Fitting a nanobody to an 8-oxo-dGTP diphosphatase

A surface that mixes hydrophobic side chains, charges and exposed backbone poses a chemical problem: a binder must cover the nonpolar parts without stranding polar groups away from water. The site on this target, an 8-oxo-dGTP diphosphatase from Alphaproteobacteria, was such a surface. All structures and binding effects described here came from computation rather than measurement.

Target sequence: MKLNIAIGILRKKNSFLITSRPYPKNYHGYWEFPGGKVEKSEFLIEALYREIYEELSLRINLNKVIYFYSYKIKRGKIFYNLNFFLCFDWIGKIKPMEGQKFVWIKKKNFKNYKILKSNSRIILKLISFPHCH

Starting nanobody: QVQLVESGGGLVQAGGSLRLSCAASGRTDSIVLTGWFRQAPGKERDIVAAIFFSPGQTYYADSVKGRFTISRDNAKNTVYLQMNSLKPEDTAVYYCNAHFLDPETYQLLKSWGQGTQVTVSS

Folding the sequences together gives this model.
Amino acid sequence: MKLNIAIGILRKKNSFLITSRPYPKNYHGYWEFPGGKVEKSEFLIEALYREIYEELSLRINLNKVIYFYSYKIKRGKIFYNLNFFLCFDWIGKIKPMEGQKFVWIKKKNFKNYKILKSNSRIILKLISFPHCH
Amino acid sequence: QVQLVESGGGLVQAGGSLRLSCAASGRTDSIVLTGWFRQAPGKERDIVAAIFFSPGQTYYADSVKGRFTISRDNAKNTVYLQMNSLKPEDTAVYYCNAHFLDPETYQLLKSWGQGTQVTVSS
Repeated sequence: MKLNIAIGILRKKNSFLITSRPYPKNYHGYWEFPGGKVEKSEFLIEALYREIYEELSLRINLNKVIYFYSYKIKRGKIFYNLNFFLCFDWIGKIKPMEGQKFVWIKKKNFKNYKILKSNSRIILKLISFPHCH
Repeated sequence: QVQLVESGGGLVQAGGSLRLSCAASGRTDSIVLTGWFRQAPGKERDIVAAIFFSPGQTYYADSVKGRFTISRDNAKNTVYLQMNSLKPEDTAVYYCNAHFLDPETYQLLKSWGQGTQVTVSS
């Protein structure tokens, strides 16, 4: 079984948005980038838009996203394809709709947070990513 | 807001080729993606391919990879689906779809074409 996941790396200046996993979810207290499963008959960037809106009440500008990186992970019999997008522009004020906390953190401060393992590979890519001009 | 006109469907023998066109008019500068879906009788509508206008990335369903190619002609505001090595299971009504943003609210809106029949005989 193969699932596609759309994940938004929201960037504001030199900071990135991470959200906490709320009780009683597995790994509650861990932090991750917001995102979720691509539904049937849904394009990847459509799922990105929907998940960010549902989780944070933000409407991202899909004309300014960058498909940054992807990788696969396996949990049991399920293969997850994780697709990460850099997002630079949106309308709205963050409203955590699922009980999650959020924080804006700089690249050097990711080590201060318990990041969900499935998101750890993207952290390495972000740390090595040159700053946009 | 965005209108879509499809063309290029028809009857073709297995192994043959067709090129579908999706011509867009209206607020074409607000389009963020154009995609193709298909629906066979009694089946759900499935994604076939899509092209994302920024940065021009493409997507293909596993069932069509290597056989179908989606492309864009910006001068004509037209997206093409080149379908090669057609099989009877590719028989369906093919729909063009565009997603576009309201520039003031960033609401994501959709437009659909009326569909074009593709029939692949054995």

Residues were numbered sequentially along each chain, without an antibody scheme. Each candidate was compared with the template, the best design up to that point.

The first candidate had phenylalanine in place of both framework Ala50 and CDR3 Tyr106, and the modelled interface deteriorated. Phe50 kept alanine's contact with target Phe43 and added target Leu44. Phe106 still lay against target Arg59, Asn61, Asp89, Trp90 and Ile91, but without a hydroxyl it lost the hydrogen bond to Asp89. That loss, or the extra bulk at binder position 50, may have outweighed the added packing.

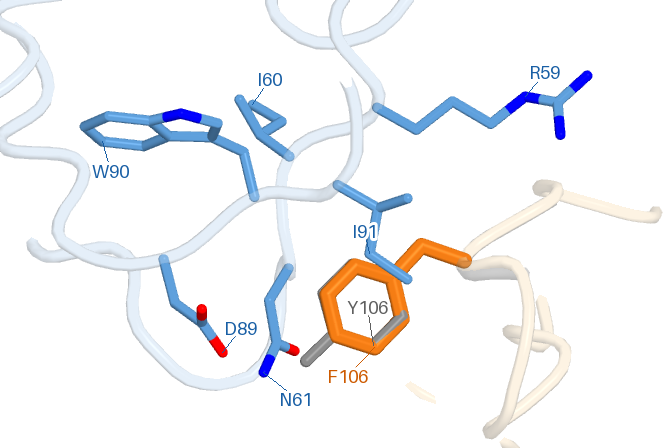
Phenylalanine (orange) in place of Tyr106 (gray), with target residues including Arg59, Asp89 and Trp90 in blue. In every panel, a dashed line is a polar contact in that particular model; the description keeps to bonds found in a majority of the models.

Leucine in place of CDR2 Pro55, with glutamine in place of CDR3 Leu101, was predicted to stabilize the complex. Proline had made no lasting contact, whereas leucine reached Val65 and Ile66 on a target strand. Leu101 had rested on target Asn61; glutamine instead hydrogen-bonded to the backbone of target Ile60 and Leu62. Either hydrophobic burial or backbone pairing could explain the gain, and both mutations entered the template.

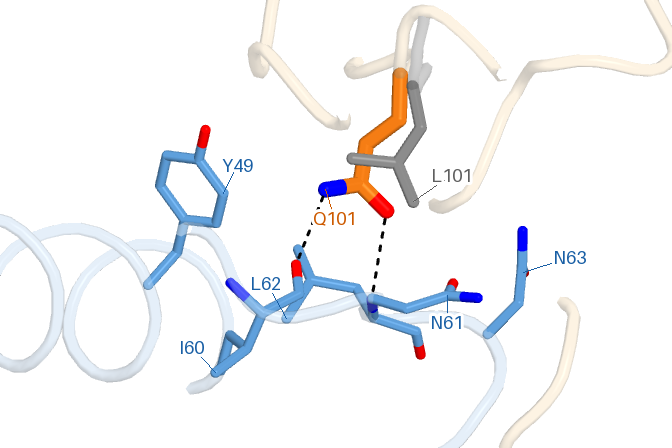
Glutamine in place of Leu101, beside target Ile60, Asn61 and Leu62.

With leucine in place of CDR2 Ser54 and proline in place of CDR3 Gln107, the modelled interface deteriorated sharply. Leu54 still touched target Asn63 but lacked serine's hydrogen bond to the backbone of target Leu62, and neighboring Leu55 lost target Ile66. Binder residue 107 only grazed the target before and after, so any cost of proline probably lay in constraining the loop.

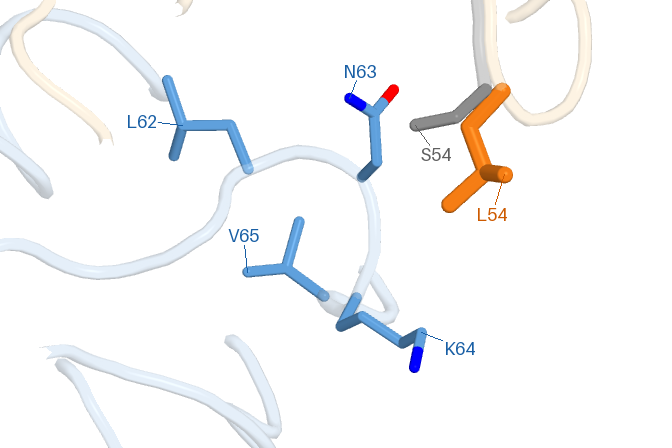
Leucine in place of Ser54, near target Leu62 and Asn63.

Isoleucine in place of CDR2 Gln57, with leucine in place of Gln101, was predicted to be neutral, and the template stood. Ile57 lay on target Tyr67 as glutamine had. Leu101 gave up the backbone hydrogen bonds and nestled against target Asn61 and Leu62. Those bonds thus appeared replaceable, suggesting that Leu55 had supplied much of the earlier gain.

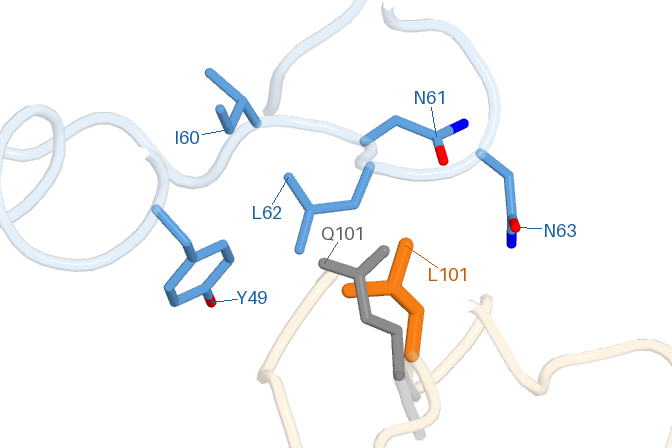
Leucine in place of Gln101, beside target Ile60, Asn61 and Leu62.

Threonine and lysine in CDR3 changed next: leucine in place of Thr105, with histidine in place of Lys110, was predicted to be deleterious. Leucine, like threonine, merely brushed target Arg59 and Ile91. The shorter, mostly uncharged histidine lost lysine's salt bridge to Glu46 on the target helix, the likelier cause.

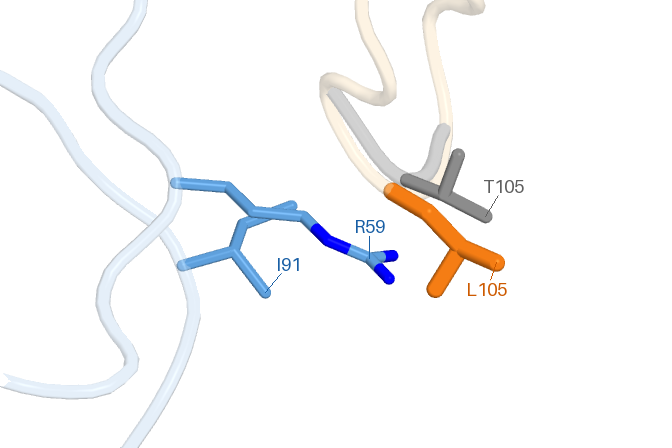
Leucine in place of Thr105, near target Arg59 and Ile91.

Isoleucine in place of Gln57, now with phenylalanine in place of Gln101, was predicted to destabilize the complex. Ile57 again met target Tyr67, while Phe101 touched target Ile60 and Asn61 without glutamine's hydrogen bonds. Only residue 101 distinguished this candidate from the neutral one with leucine. The ring perhaps fitted poorly, since it missed target Leu62, which glutamine and leucine had reached in those designs.

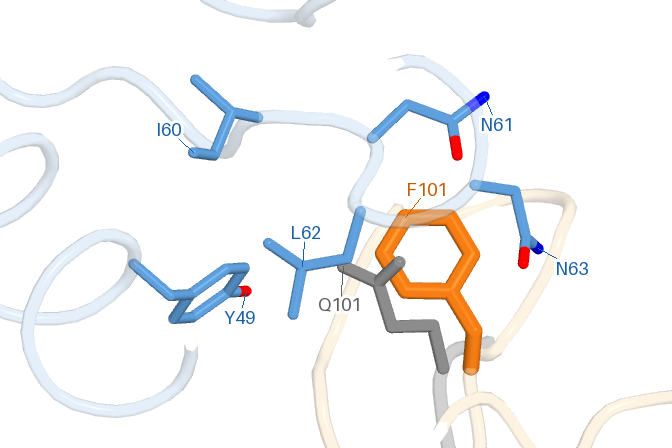
Phenylalanine in place of Gln101, beside target Ile60, Asn61 and Leu62.

With methionine in place of Gln57 and glutamate in place of Gln107, the modelled interface improved. Methionine kept the contact with target Tyr67, offering its ring a flexible, nonpolar partner. Glutamate settled against target Arg59, which glutamine had only skimmed, and their opposite charges may have helped, although no salt bridge appeared. The contributions could not be separated, and both mutations were carried forward.

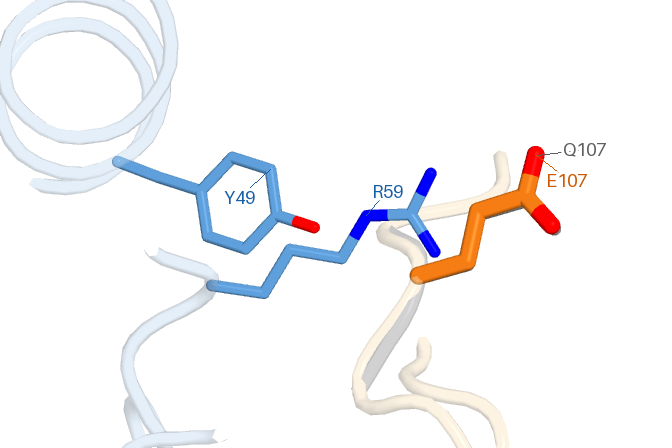
Glutamate in place of Gln107, with target Tyr49 and Arg59.

Glycine in place of Ser54, together with alanine in place of CDR3 Leu108, was predicted to be deleterious. Glycine traded serine's hydrogen bond to target Leu62 for a backbone bond to target Asn63. Alanine preserved leucine's backbone hydrogen bond and packing with target Tyr49 but fell short of target Leu62, plausibly leaving that hydrophobic side chain less covered.

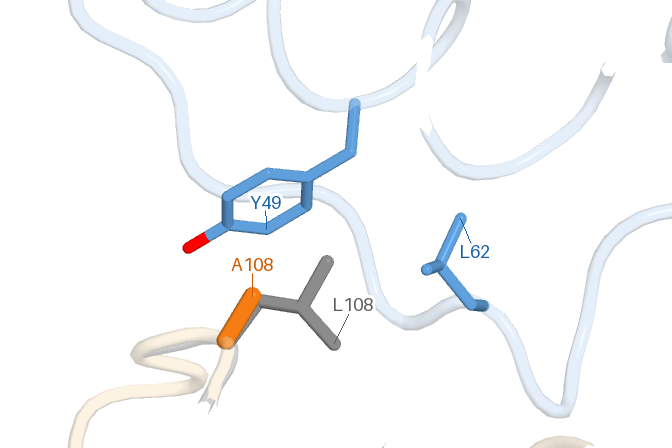
Alanine in place of Leu108, with target Tyr49 and Leu62.

A candidate bearing phenylalanine in place of Leu55 and histidine in place of Tyr106 was predicted to destabilize the complex. Phe55 kept target Val65 and Tyr67 and exchanged Ile66 for Ile45 and Phe85. His106 gained a hydrogen bond to the backbone of target Arg59 but lost all contact with target Asp89. The new contacts apparently did not repay those surrendered.

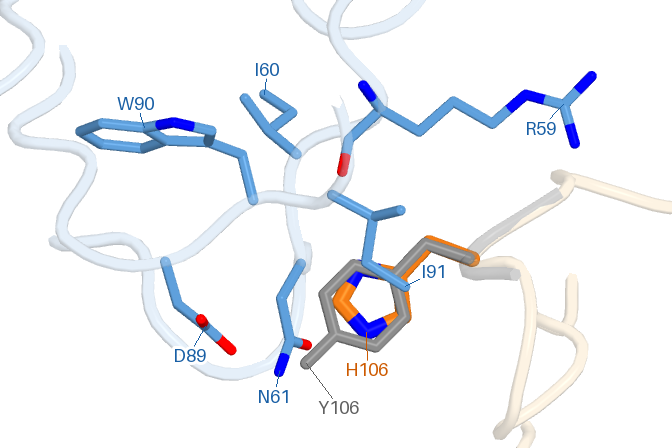
Histidine in place of Tyr106, among target Arg59, Asp89 and Trp90.

Asparagine in place of Ser54 and tryptophan in place of CDR3 Phe100 left the modelled interface about as good as before, and neither was kept. Asparagine hydrogen-bonded to the target backbone at Asn63 and Val65 instead of Leu62, suggesting that another small polar residue could do serine's job. Neither aromatic residue at binder position 100 engaged the target consistently.

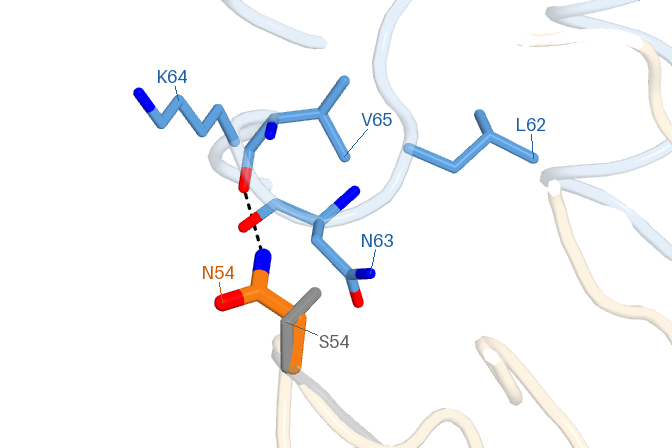
Asparagine in place of Ser54, near target Leu62, Asn63 and Val65.

When the binder took asparagine in place of CDR1 Val32 and proline in place of Leu55, the modelled interface deteriorated. Asn32 retained valine's contact with target Leu62 and added a hydrogen bond to target Asn63. Proline, however, abandoned target Val65 and Ile66, keeping only Tyr67, which again pointed to the value of Leu55. Binder Ser54 also lost its hydrogen bond, and binder Glu107 left target Arg59.

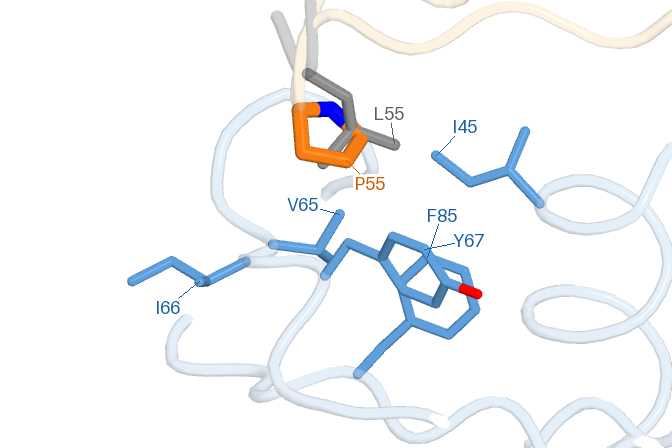
Proline in place of Leu55, facing target Val65, Ile66 and Tyr67.

Serine in place of CDR1 Asp29, with valine in place of CDR2 Phe52, was predicted to be neutral and was not retained. Binder residue 29 had no regular partner in either form. Valine lost phenylalanine's contact with target Phe43 but kept target Ile45, so a smaller hydrophobic group seemed sufficient. Binder Glu107 parted from target Arg59 here too, suggesting that this contact was dispensable.

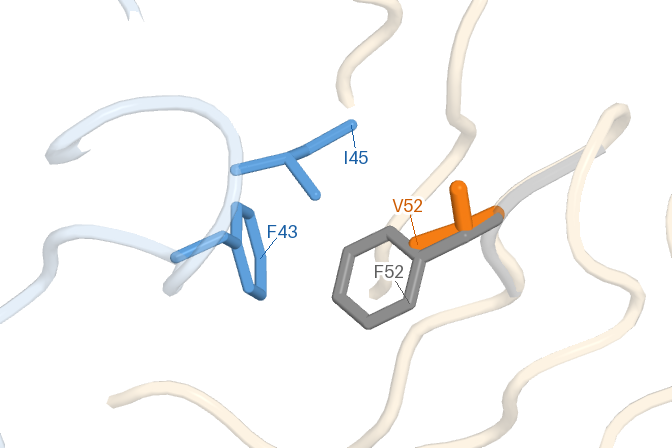
Valine in place of Phe52, with target Phe43 and Ile45.

Isoleucine in place of Ala50, with leucine in place of CDR3 Glu104, was predicted to be strongly deleterious. The contacts did not explain why: binder residue 50 still met target Phe43, and residue 104 still hardly reached target Ile91. Crowding by the branched isoleucine was one possibility, the lost charge another.

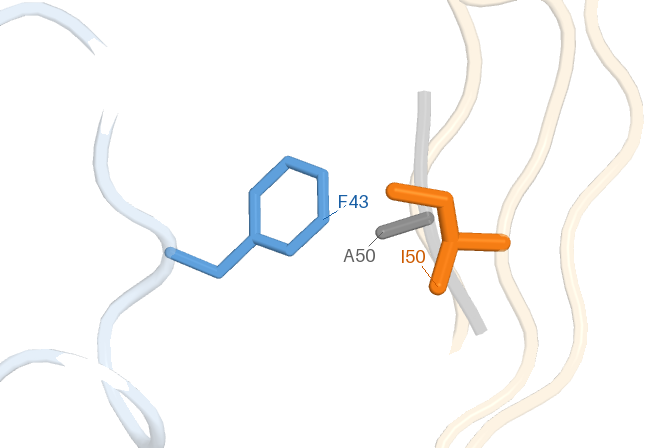
Isoleucine in place of Ala50, beside target Phe43.

Pairing isoleucine in place of Ala50 with phenylalanine in place of Tyr106 was predicted to destabilize the complex greatly. Ile50 remained on target Phe43, but binder Ile47 lost target Ser41, and the hydrogen bond to target Asp89 disappeared. Every enlargement of Ala50 had accompanied a setback, suggesting limited room, although none had been tested alone.

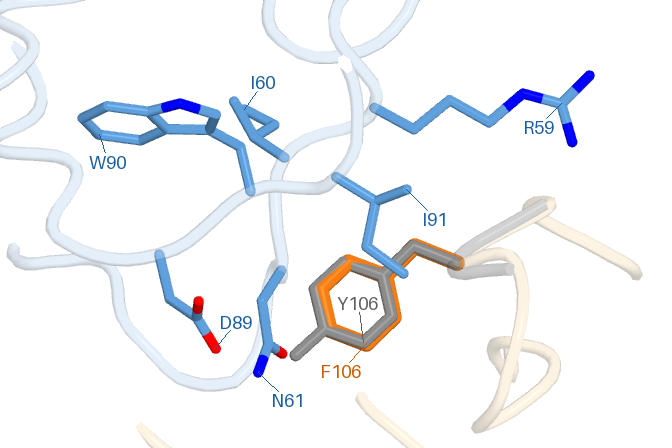
Phenylalanine in place of Tyr106, among target Arg59, Asp89 and Trp90.

With aspartate in place of Leu55 and alanine in place of Leu108, the modelled interface deteriorated. Aspartate held none of leucine's contacts with target Val65, Ile66 and Tyr67, as might be expected of a charge facing a nonpolar patch. Alanine again failed to reach target Leu62, so lost hydrophobic cover at either position could have been responsible.

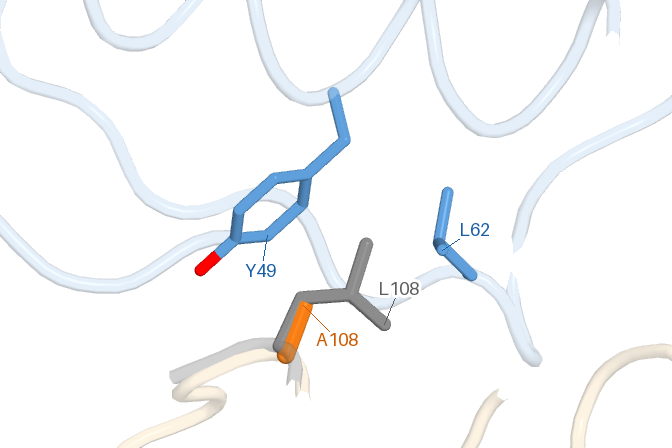
Alanine in place of Leu108, near target Tyr49 and Leu62.

The best design overall carried leucine in place of Pro55, methionine in place of Gln57, glutamine in place of Leu101 and glutamate in place of Gln107. Its interface was modelled with confidence and predicted to be far better than the starting one.

Final nanobody: QVQLVESGGGLVQAGGSLRLSCAASGRTDSIVLTGWFRQAPGKERDIVAAIFFSLGMTYYADSVKGRFTISRDNAKNTVYLQMNSLKPEDTAVYYCNAHFQDPETYELLKSWGQGTQVTVSS

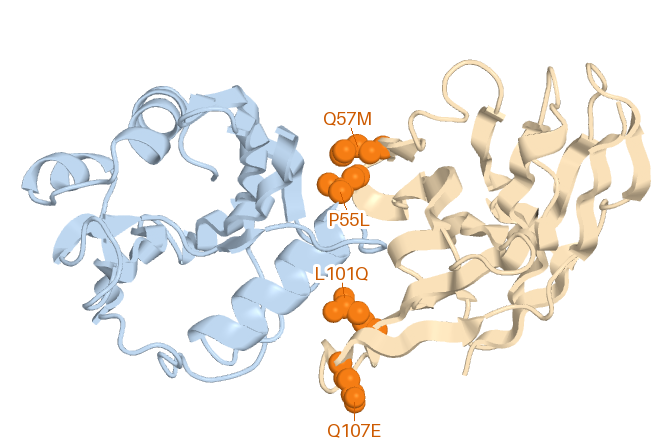
The final complex, with the target pale blue, the binder pale orange and the side chains that differ from the start as orange spheres.

The predictions favored a binder that covered the target's hydrophobic residues with nonpolar groups of fitting size. Binder Leu33, Phe37, Ile47, Phe52 and a small Ala50 gathered around target Phe43. Leucine suited binder position 55 against the target strand, with Met57 alongside on target Tyr67, and binder Leu108 spanned target Tyr49 and Leu62.

They also favored specific polar partners in the binder: Tyr106 for target Asp89, Lys110 for target Glu46, and serine or asparagine at 54 for the target backbone. Glutamine or leucine served at 101, and glutamate at 107 sat well beside target Arg59. The changes to avoid, judged mostly from paired mutations, were bulk at binder position 50, leucine or glycine at 54, proline, charge or a ring at 55, phenylalanine at 101, proline at 107, a shortened 108, and loss of the hydroxyl at 106 or the positive charge at 110.